Target, shikimate kinase from Bacteroidota (possibly one domain of it): MNIYLLGYMGSGKTTVGKKLSRAMGCDFVDLDQQIESRIGQSIADFFSEKGEDEFRKIEREELQQTFQMKSMIVSLGGGTPCFFDNLEEINKNGKSVYLKLSATSLALRLQNAKTSRPIIQGLTDGELFEFVQQQLGEREQFYNRAHVIIKGESLEIKELVQLLEN
Starting binder, a minibinder of 90 residues: MKPIVLYNIKSKDEKKSVATFFVVVEDDKGERRTYTGKVDIELPPDIKNYKDERDEAEKEMYKKFKKDFPEAAKYVKEEDFKGGEEMPIY

Modelled complex:
């Protein structure tokens, strides 16, 4: 059975995914990295050049390729579950885990990473919180349909392993 | 300061898009305010690439901004949307 990690940017999906794969003795894949390998450029550059529609089509194709795999931990992009029937297909083909953080926690994590995210460099802490709160509010309707919802601020990998193995 | 413009363009179907914008404006007293909005876009049939779609969306977002937030209109120009950044929330 494959495990799919959902969450907003800054939720720690890739870090949790790598730790989880080690603890469970299975393989890990970062869907964004698979997409970048396929398109031969950064997602940001592709998005600016070709737009979201073309990106979401490629993203869907790459997601669907993971359904043929077994015993994989898959870290999804923040938007992956929000498009097409992706969430329904994820839930049919594996177990979904929403790494839930508050808008406050996410904004703090993104604030500490401002230099790696040019889009947020000009925002004050309050503006960043408003931005995160609005976007999370739009996306959480999809994330909340995950099989497992777990609080990311206090996550213990051993507890997550026990939850997923039972 | 120069307004901060962040936006996202999402396709609804072959000829329609939705643009969502997040705009920070600083008034003459240095007070910063945020404005958000959403606009439905009917794409001209001759648009063939994303650059043209983005250019059209930027125009439509600016029109929507002025209509919905007239109190902020004097601080923002169409070129502020042309110089805006896409929200790369992928």
């Amino acid at each position: 059975m494959n495990i799919y990690l959902l969450g907003y940017m800054g939720s720690g999906k890739t870090t949790v995914g790598k730790k989880l794969s080690r603890a469970m003795g299975c393989d890990f894949v970062d869907l964004d990295q698979q997409i970048e390998s396929r398109i031969g450029q950064s997602i940001a550059d592709f998005f600016s050049e070709k737009g979201e529609d073309e990106f979401r089509k490629i993203e869907r194709e790459e997601l669907q390729q993971t359904f043929q795999m077994k015993s994989m931990i898959v870290s999804l992009g923040g938007g992956t579950p929000c498009f097409f029937d992706n969430l329904e297909e994820i839930n049919k083909n594996g177990k979904s885990v929403y790494l839930k953080l508050s808008a406050t926690s996410l904004a703090l994590r993104l604030q500490n990473a401002k230099t790696s995210r040019p889009i947020i460099q000009g925002l004050t802490d309050g503006e960043l919180f408003e931005f995160v709160q609005q976007q999370l509010g739009e996306r959480e309707q999809f994330y909340n349909r995950a099989h497992v919802i777990i609080k990311g601020e206090s996550l213990e990998i051993k507890e997550l392993v026990q939850l997923l193995e039972n | 300061m120069k307004p901060i413009v962040l936006y996202n363009i999402k396709s609804k179907d072959e000829k329609k898009s939705v643009a969502t914008f997040f705009v920070v404006v600083e008034d003459d007293k240095g007070e910063r305010r945020t404005y958000t909005g959403k606009v439905d876009i009917e794409l001209p049939p001759d648009i063939k690439n994303y650059k043209d779609e983005r250019d059209e969306a930027e125009k439509e977002m600016y029109k929507k901004f002025k209509k919905d937030f007239p109190e902020a209109a004097k601080y923002v120009k169409e070129e502020d949307f042309k110089g805006g950044e896409e929200m790369p929330i992928y």

Shikimate kinase adds a phosphate to shikimate on the route to the aromatic amino acids. Every structure and every binding outcome here comes from computation, not from an experiment.

The target's site is mixed. It has greasy residues (I43, A44, F47, F55, I119, L123, F131), acidic ones (E127, E130) and basic ones (R56, R139). In the starting model, the binder's strands carry I4 over the target's G122 and L123, L6 over I119 and F131, and F22 over E130 and F131. The binder's R32 pairs with the target's E127, and V24 packs on that same residue. On the binder's first helix, Y50 and R54 meet the target around S48 to G51. At the binder's tail, M87, I89 and Y90 settle among several target segments, with Y90 covering I43, A44, F47 and F55.

Each variant is compared with the running best, which at first is the starting design.

### Variant 1: V24A and R32Q

Q: True or false: together, V24A and R32Q would boost the binder's affinity for the target.

A: False; predicted affinity goes down, and the starting design remains the running best. Both residues sit on neighboring binder strands and face the target's E127. V24 packs on it, while R32 forms a salt bridge with it, packs on T124 and hydrogen-bonds to the backbone of G122. The variant has no reliable modelled pose, so its new contacts are unknown. A likely reason for the drop is that Q32 has no positive charge to offer E127.

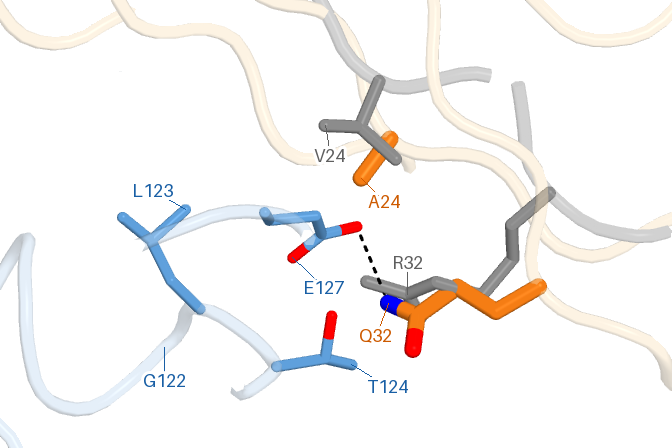
Close-up of R32Q and V24A, with the old side chains in gray, the new ones in orange and the target's G122, L123, T124 and E127 in blue. Here and below, any dashes link polar atoms that lie close in one sampled model; only those that persist from model to model count as bonds in the text.

### Variant 2: I9L, K10R, T36I and I89D

Q: Explain whether the I9L, K10R, T36I and I89D variant gains or loses affinity for the target compared with the running best.

A: It is predicted to lose affinity, so none of the four is kept. Before the change, K10 on the binder's first strand packs on the target's F83. I89 in the tail packs on Q135 and R139, and its backbone hydrogen-bonds to R56 and R139. I9 and T36 make only marginal contact, with the target's E52 and Q134. No dependable pose exists for the variant, and the old contacts do not show which substitution does the harm.

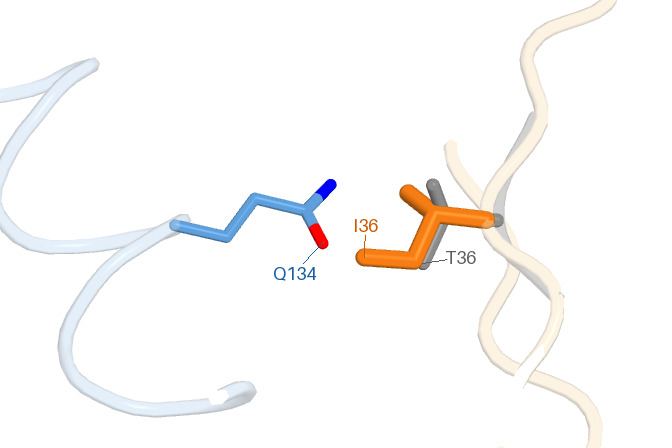
Close-up of T36I near the target's Q134, with the variant laid onto the earlier design's pose.

### Variant 3: R32K, E85T and I89L

Q: What happens to binding in the R32K, E85T and I89L variant?

A: It likely goes down, and by a large margin in the prediction; the running best is unchanged. R32 again gives up its place beside the target's E127, T124 and G122. I89 leaves its packing on Q135 and R139, and E85, a loop residue, has only slight contact with P118 and I119. K32 keeps the positive charge and L89 stays greasy, so the contacts do not explain so large a loss. The variant's pose is too uncertain to help.

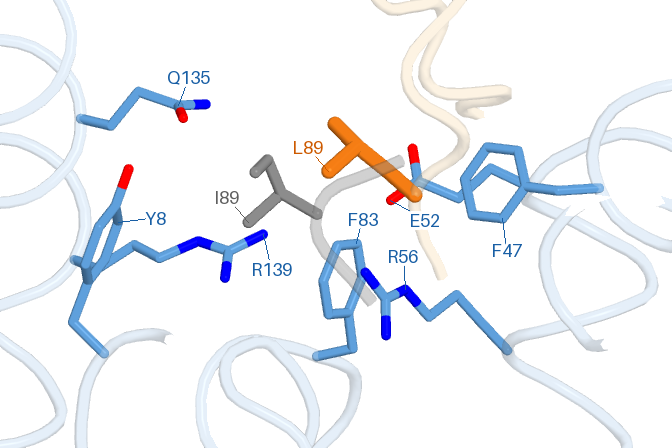
Close-up of I89L near the target's R56, Q135 and R139, with the variant laid onto the earlier design's pose.

### Variant 4: N8K, T34L, Y50S and E85V

Q: Does combining N8K, T34L, Y50S and E85V make this binder stickier to the target?

A: No, it is predicted to be less sticky, and the running best stays put. Y50, on the binder's first helix, lays its ring against the target's S48, K50 and G51. T34, on the third strand, packs on E127 and hydrogen-bonds to E130. N8 and E85 sit at the margins of the interface. The model cannot place this variant with confidence. One plausible contributor is Y50S, since serine is far smaller and has no ring to cover that stretch of the target.

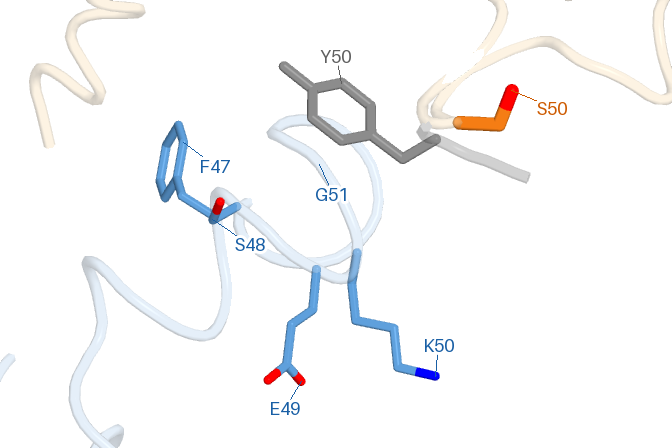
Close-up of Y50S beside the target's S48, E49, K50 and G51.

### Variant 5: K10R, N49T and I89D

Q: Is there any binding benefit from K10R, N49T and I89D together?

A: Yes, a large predicted benefit. All three substitutions carry forward into a new running best. On the first strand, R10 keeps the packing on the target's F83 and adds a salt bridge with E52. In the tail, D89 forms a salt bridge with R139, hydrogen-bonds to the backbone of M9 and packs on Y8, M9 and R139. Its neighbor P88 also gains contacts with M9, F131 and Q135. T49 does not touch the target. The gain probably owes something to the new pairs of opposite charges, though K10R and I89D also appear in variant 2, which loses, so company matters.

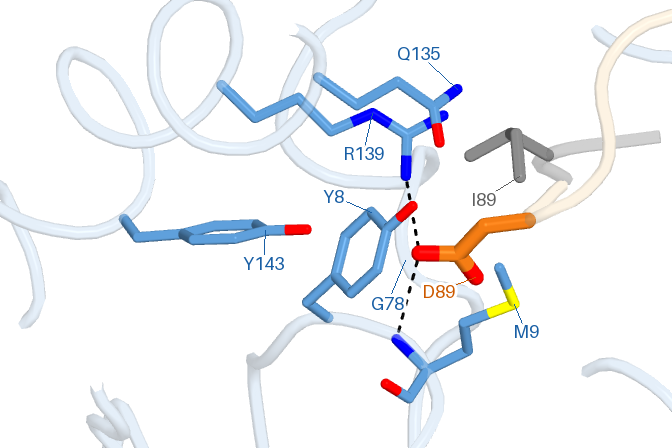
Close-up of I89D near the target's Y8, M9, Q135 and R139.

### Variant 6: V24P, R54L, E86F and Y90N

Q: True or false: the set V24P, R54L, E86F and Y90N would boost the binder's affinity for the target.

A: False; predicted affinity falls sharply, and the variant 5 design remains the running best. Four contact residues change at once. V24 packs on the target's E127, R54 hydrogen-bonds to the backbone of S48, and E86 packs on F47. Y90 covers I43, A44, F47 and F55, while its backbone bonds to R56 and G79. No pose can be trusted for the variant. Y90N may hurt because asparagine is small and polar, a poor match for a greasy patch.

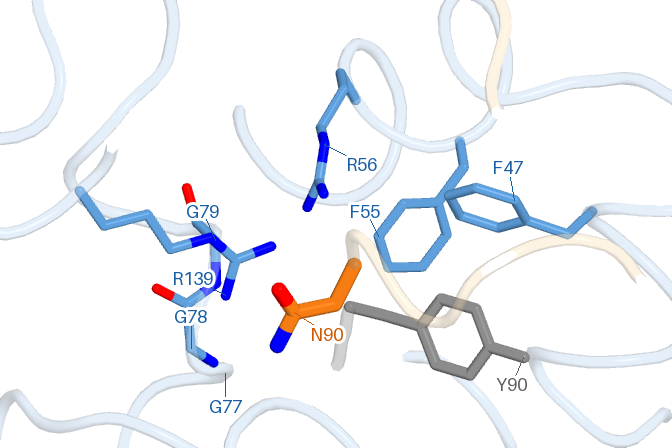
Close-up of Y90N near the target's F47, F55, R56 and G79, with the variant laid onto the earlier design's pose.

### Variant 7: D13E, K15R and T36I

Q: Explain whether the D13E, K15R and T36I variant gains or loses affinity for the target compared with the running best.

A: It loses a great deal of predicted affinity, and nothing is carried forward. This is surprising from the contacts alone. D13 and K15 do not touch the target, and both substitutions preserve charge. T36, on the third strand, only grazes the target's Q134. The pose is unreliable and the contacts offer no explanation. T36I is also present in variant 2, another loser, which makes it a suspect but not a proven cause.

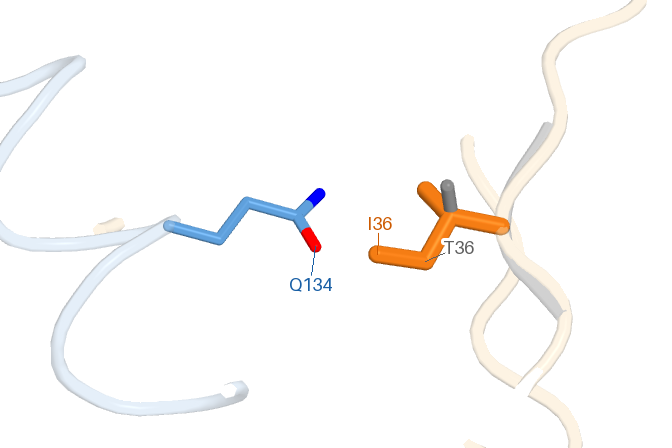
Close-up of T36I near the target's Q134, with the variant laid onto the earlier design's pose.

### Variant 8: T34V and D52Q

Q: What happens to binding in the T34V and D52Q variant?

A: It likely goes down, and the running best does not change. Here the model does give a clear pose. T34 hydrogen-bonds to the target's E130; V34 gives up that bond and packs on E127 and E130 instead. D52, on the first helix, touches nothing on the target before or after. The lost hydrogen bond is an obvious suspect, but two substitutions are made together, so the contacts cannot settle the matter.

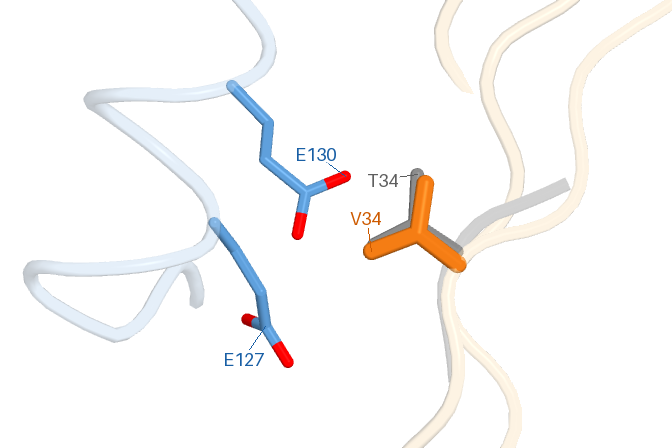
Close-up of T34V beside the target's E127 and E130.

### Variant 9: L6G, T34A, D89V and Y90Q

Q: Does combining L6G, T34A, D89V and Y90Q make this binder stickier to the target?

A: No, it is predicted to be much less sticky, and the running best holds. L6 on the first strand packs on the target's I119 and F131, and T34 hydrogen-bonds to E130. D89 pairs with R139, and Y90 fills the patch around I43, A44, F47 and F55. The new arrangement cannot be modelled reliably. L6G probably contributes, because glycine has no side chain with which to cover I119 and F131, but the four effects cannot be separated.

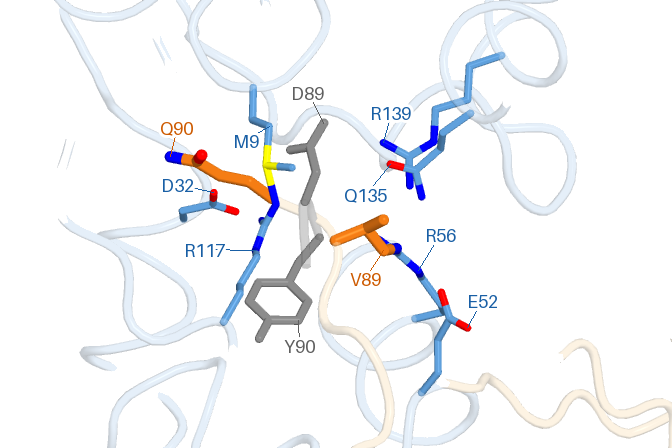
Close-up of Y90Q and D89V near the target's M9, R56, Q135 and R139.

### Variant 10: V24E, P88R and Y90F

Q: Is there any binding benefit from V24E, P88R and Y90F together?

A: None. It's a liability, with a large predicted loss, so the running best stays. V24 packs on the target's E127. P88 packs on M9, I119, I120 and F131, with a backbone hydrogen bond to Q135, and Y90 holds its greasy patch. The variant's own contacts are too uncertain to read. V24E likely hurts by bringing a negative charge up to the already negative E127. Y90F keeps the ring and removes only the hydroxyl, and its own share is unknown.

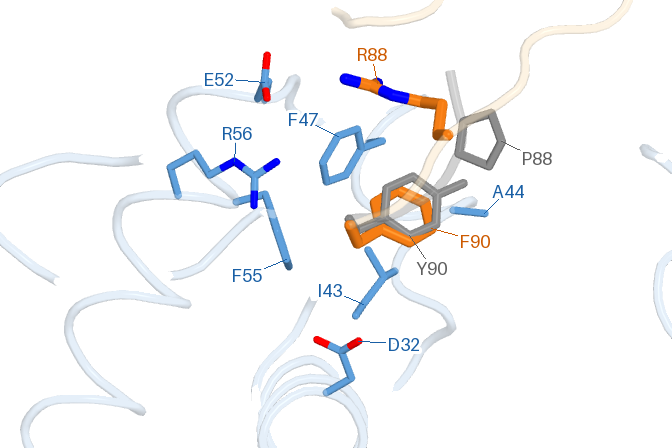
Close-up of Y90F and P88R near the target's I43, A44, F47, F55 and R56.

### Variant 11: I4R and Y90F

Q: True or false: I4R with Y90F would boost the binder's affinity for the target.

A: False; predicted affinity drops by a wide margin, and neither substitution is kept. I4, near the start of the first strand, packs on the target's G122 and L123. Y90 rests on I43, A44, F47 and F55. Once more there is no pose to rely on. I4R may be costly because it puts a charged side chain where a greasy one meets L123. Y90F is now in two losing variants, but never by itself.

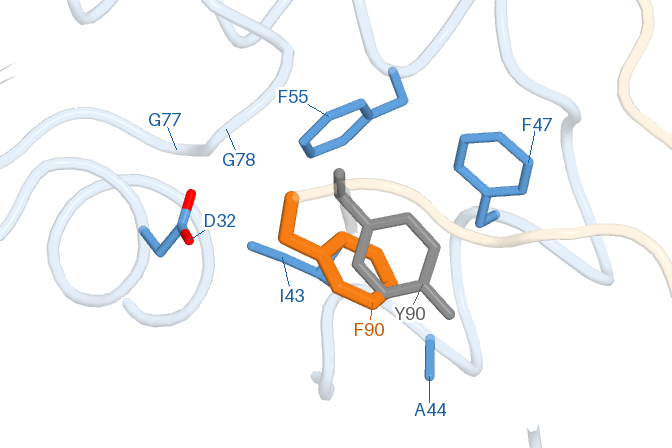
Close-up of Y90F near the target's I43, A44, F47 and F55.

### Variant 12: R32L and D89E

Q: Explain whether the R32L and D89E variant gains or loses affinity for the target compared with the running best.

A: It loses affinity, heavily, in the prediction; the variant 5 design is still the running best. R32 holds the target's E127 by a salt bridge and G122 by a backbone contact. D89 holds R139 and the backbone of M9. The variant's pose is not dependable. L32 has no charge to pair with E127, which probably matters. E89 keeps its negative charge but is longer than aspartate, and whether that hurts cannot be told from this pair.

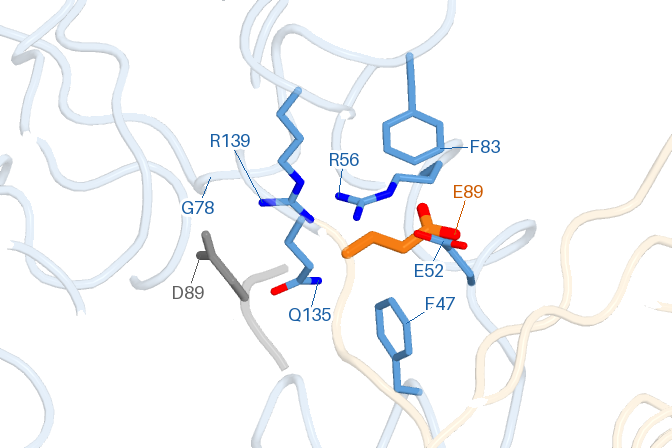
Close-up of D89E near the target's R56, Q135 and R139, with the variant laid onto the earlier design's pose.

### Variant 13: K16I and T34V

Q: What happens to binding in the K16I and T34V variant?

A: It likely goes up, and both substitutions join the running best. V34 makes the same exchange as in variant 8, trading a hydrogen bond to the target's E130 for packing on E127 and E130. K16, on the second strand, touches nothing on the target, and neither does I16. T34V thus appears in one losing pair and one winning pair from the same parent, so its partner must matter. The contacts do not show how.

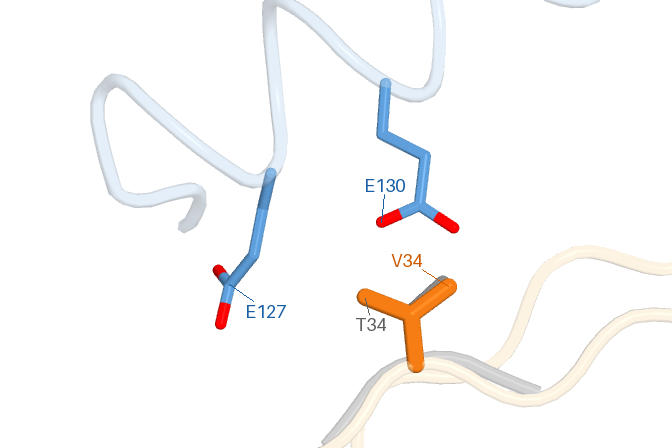
Close-up of T34V beside the target's E127 and E130.

### Variant 14: I9L, T20K, Y35K and E86P

Q: Does combining I9L, T20K, Y35K and E86P make this binder stickier to the target?

A: Yes, it is predicted to be stickier, and all four substitutions carry forward. On the second strand, T20 makes no contact, whereas K20 forms a salt bridge with the target's E138. P86 still packs on F47 as E86 did, L9 remains at the edge of E52, and K35 stays clear of the target. A few contacts made by Y50, D89 and Y90 disappear. The new pair of opposite charges at E138 is a reasonable source of the gain, but it is not tested alone.

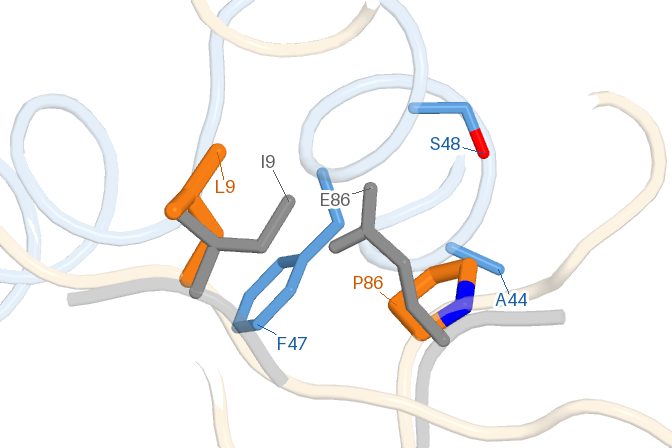
Close-up of E86P and I9L near the target's A44, F47 and S48.

### Variant 15: R10D, S11D, R32M and Y50W

Q: Is there any binding benefit from R10D, S11D, R32M and Y50W together?

A: None. It's a liability, with a large predicted loss, and the variant 14 design remains the running best. R10 forms a salt bridge with the target's E52, S11 hydrogen-bonds to D53, and R32 pairs with E127. Y50 packs on E49, K50 and G51. The variant has no credible pose. Charge is the likeliest problem, as R10D and S11D put negative side chains opposite acidic target residues. Y50W keeps an aromatic ring, and its effect is hidden by the others.

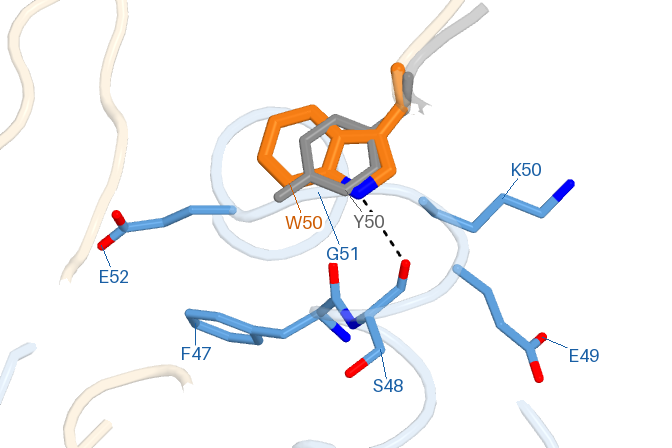
Close-up of Y50W beside the target's S48, E49, K50 and G51.

### Variant 16: D27N, E58K and G84A

Q: True or false: the trio D27N, E58K and G84A would boost the binder's affinity for the target.

A: False; predicted affinity stays level, and the running best is kept as it is. None of the three positions touches the target before or after, which fits the flat result. Elsewhere, the binder's N8 picks up a hydrogen bond to the target's E52, and the binder's E53 no longer sits close to the like-charged D53 of the target. Neither shift brings a visible gain.

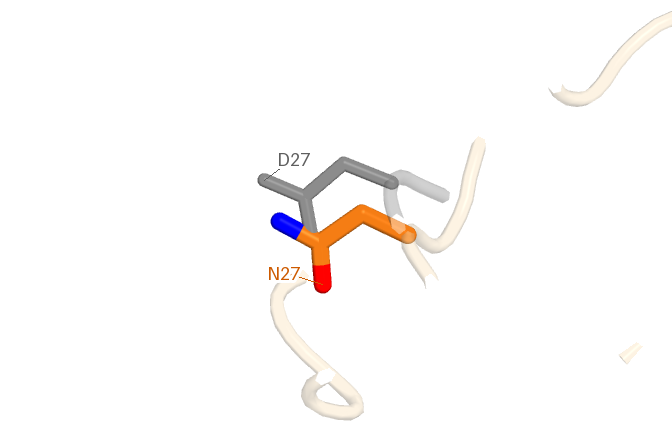
Close-up of D27N, with no target residue close enough to be drawn.

### Variant 17: Y7F and D46E

Q: Explain whether the Y7F and D46E variant gains or loses affinity for the target compared with the running best.

A: Neither; affinity is conserved in the prediction, and the substitutions are not adopted. Y7 on the first strand and D46 in a loop both lie away from the target, as do F7 and E46. Both changes are also mild, one removing a hydroxyl and the other keeping the charge.

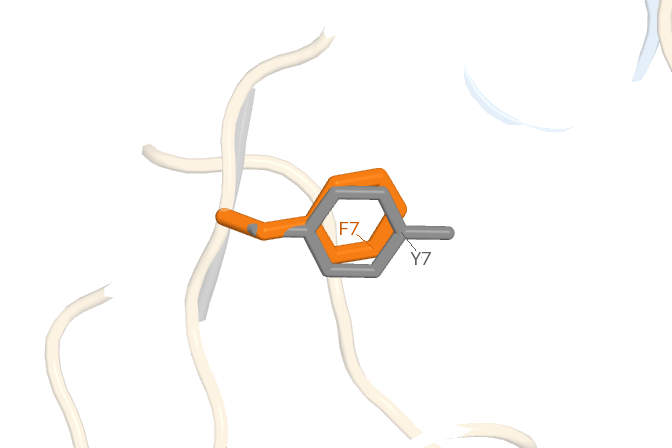
Close-up of Y7F, with no target residue close enough to be drawn.

### The overall best

The best design is variant 14, predicted to bind far better than the start. It carries I9L, K10R, K16I, T20K, T34V, Y35K, N49T, E86P and I89D.

Final binder: MKPIVLYNLRSKDEKISVAKFFVVVEDDKGERRVKTGKVDIELPPDIKTYKDERDEAEKEMYKKFKKDFPEAAKYVKEEDFKGGEPMPDY

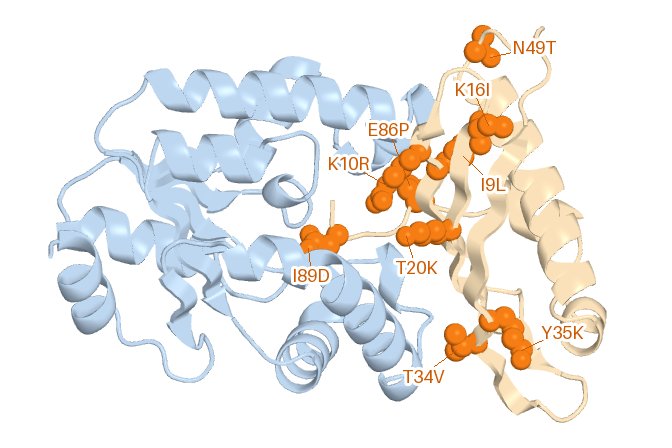
The whole final complex, with the target in pale blue, the binder in pale orange and the side chains that differ from the start shown as orange spheres.

### What this target wants from a binder

Q: Which binder positions carry the interface, and what does each need?

A: The predictions favor greasy side chains at I4 and L6, against the target's G122, L123, I119 and F131. They favor Y90 over I43, A44 and F47; N, Q and F at this position appear only in losing variants, though always with other changes. Position 24 seems to suit V beside E127, since A, P and E all sit in losing sets.

Charge should complement the target. R10 faces E52, K20 faces E138, and D89 faces R139. R32 faces E127, and its replacements Q, K, L and M all occur in losers, so positive charge alone may not be enough there. At position 89, L, V and E fare badly in company, while D appears in both a losing set and a winning one. Y50 looks worth keeping, as both S and W come with losses.

Q: What is best avoided?

A: The predictions advise against new negative charge near the target's E52, D53 and E127, and against a charged side chain in place of I4. T36I deserves caution after two losing sets, although no contact explains why. T34V depends on its partners. Substitutions far from the target can be neutral, as variants 16 and 17 suggest, but variant 7 warns that little contact is no guarantee of safety.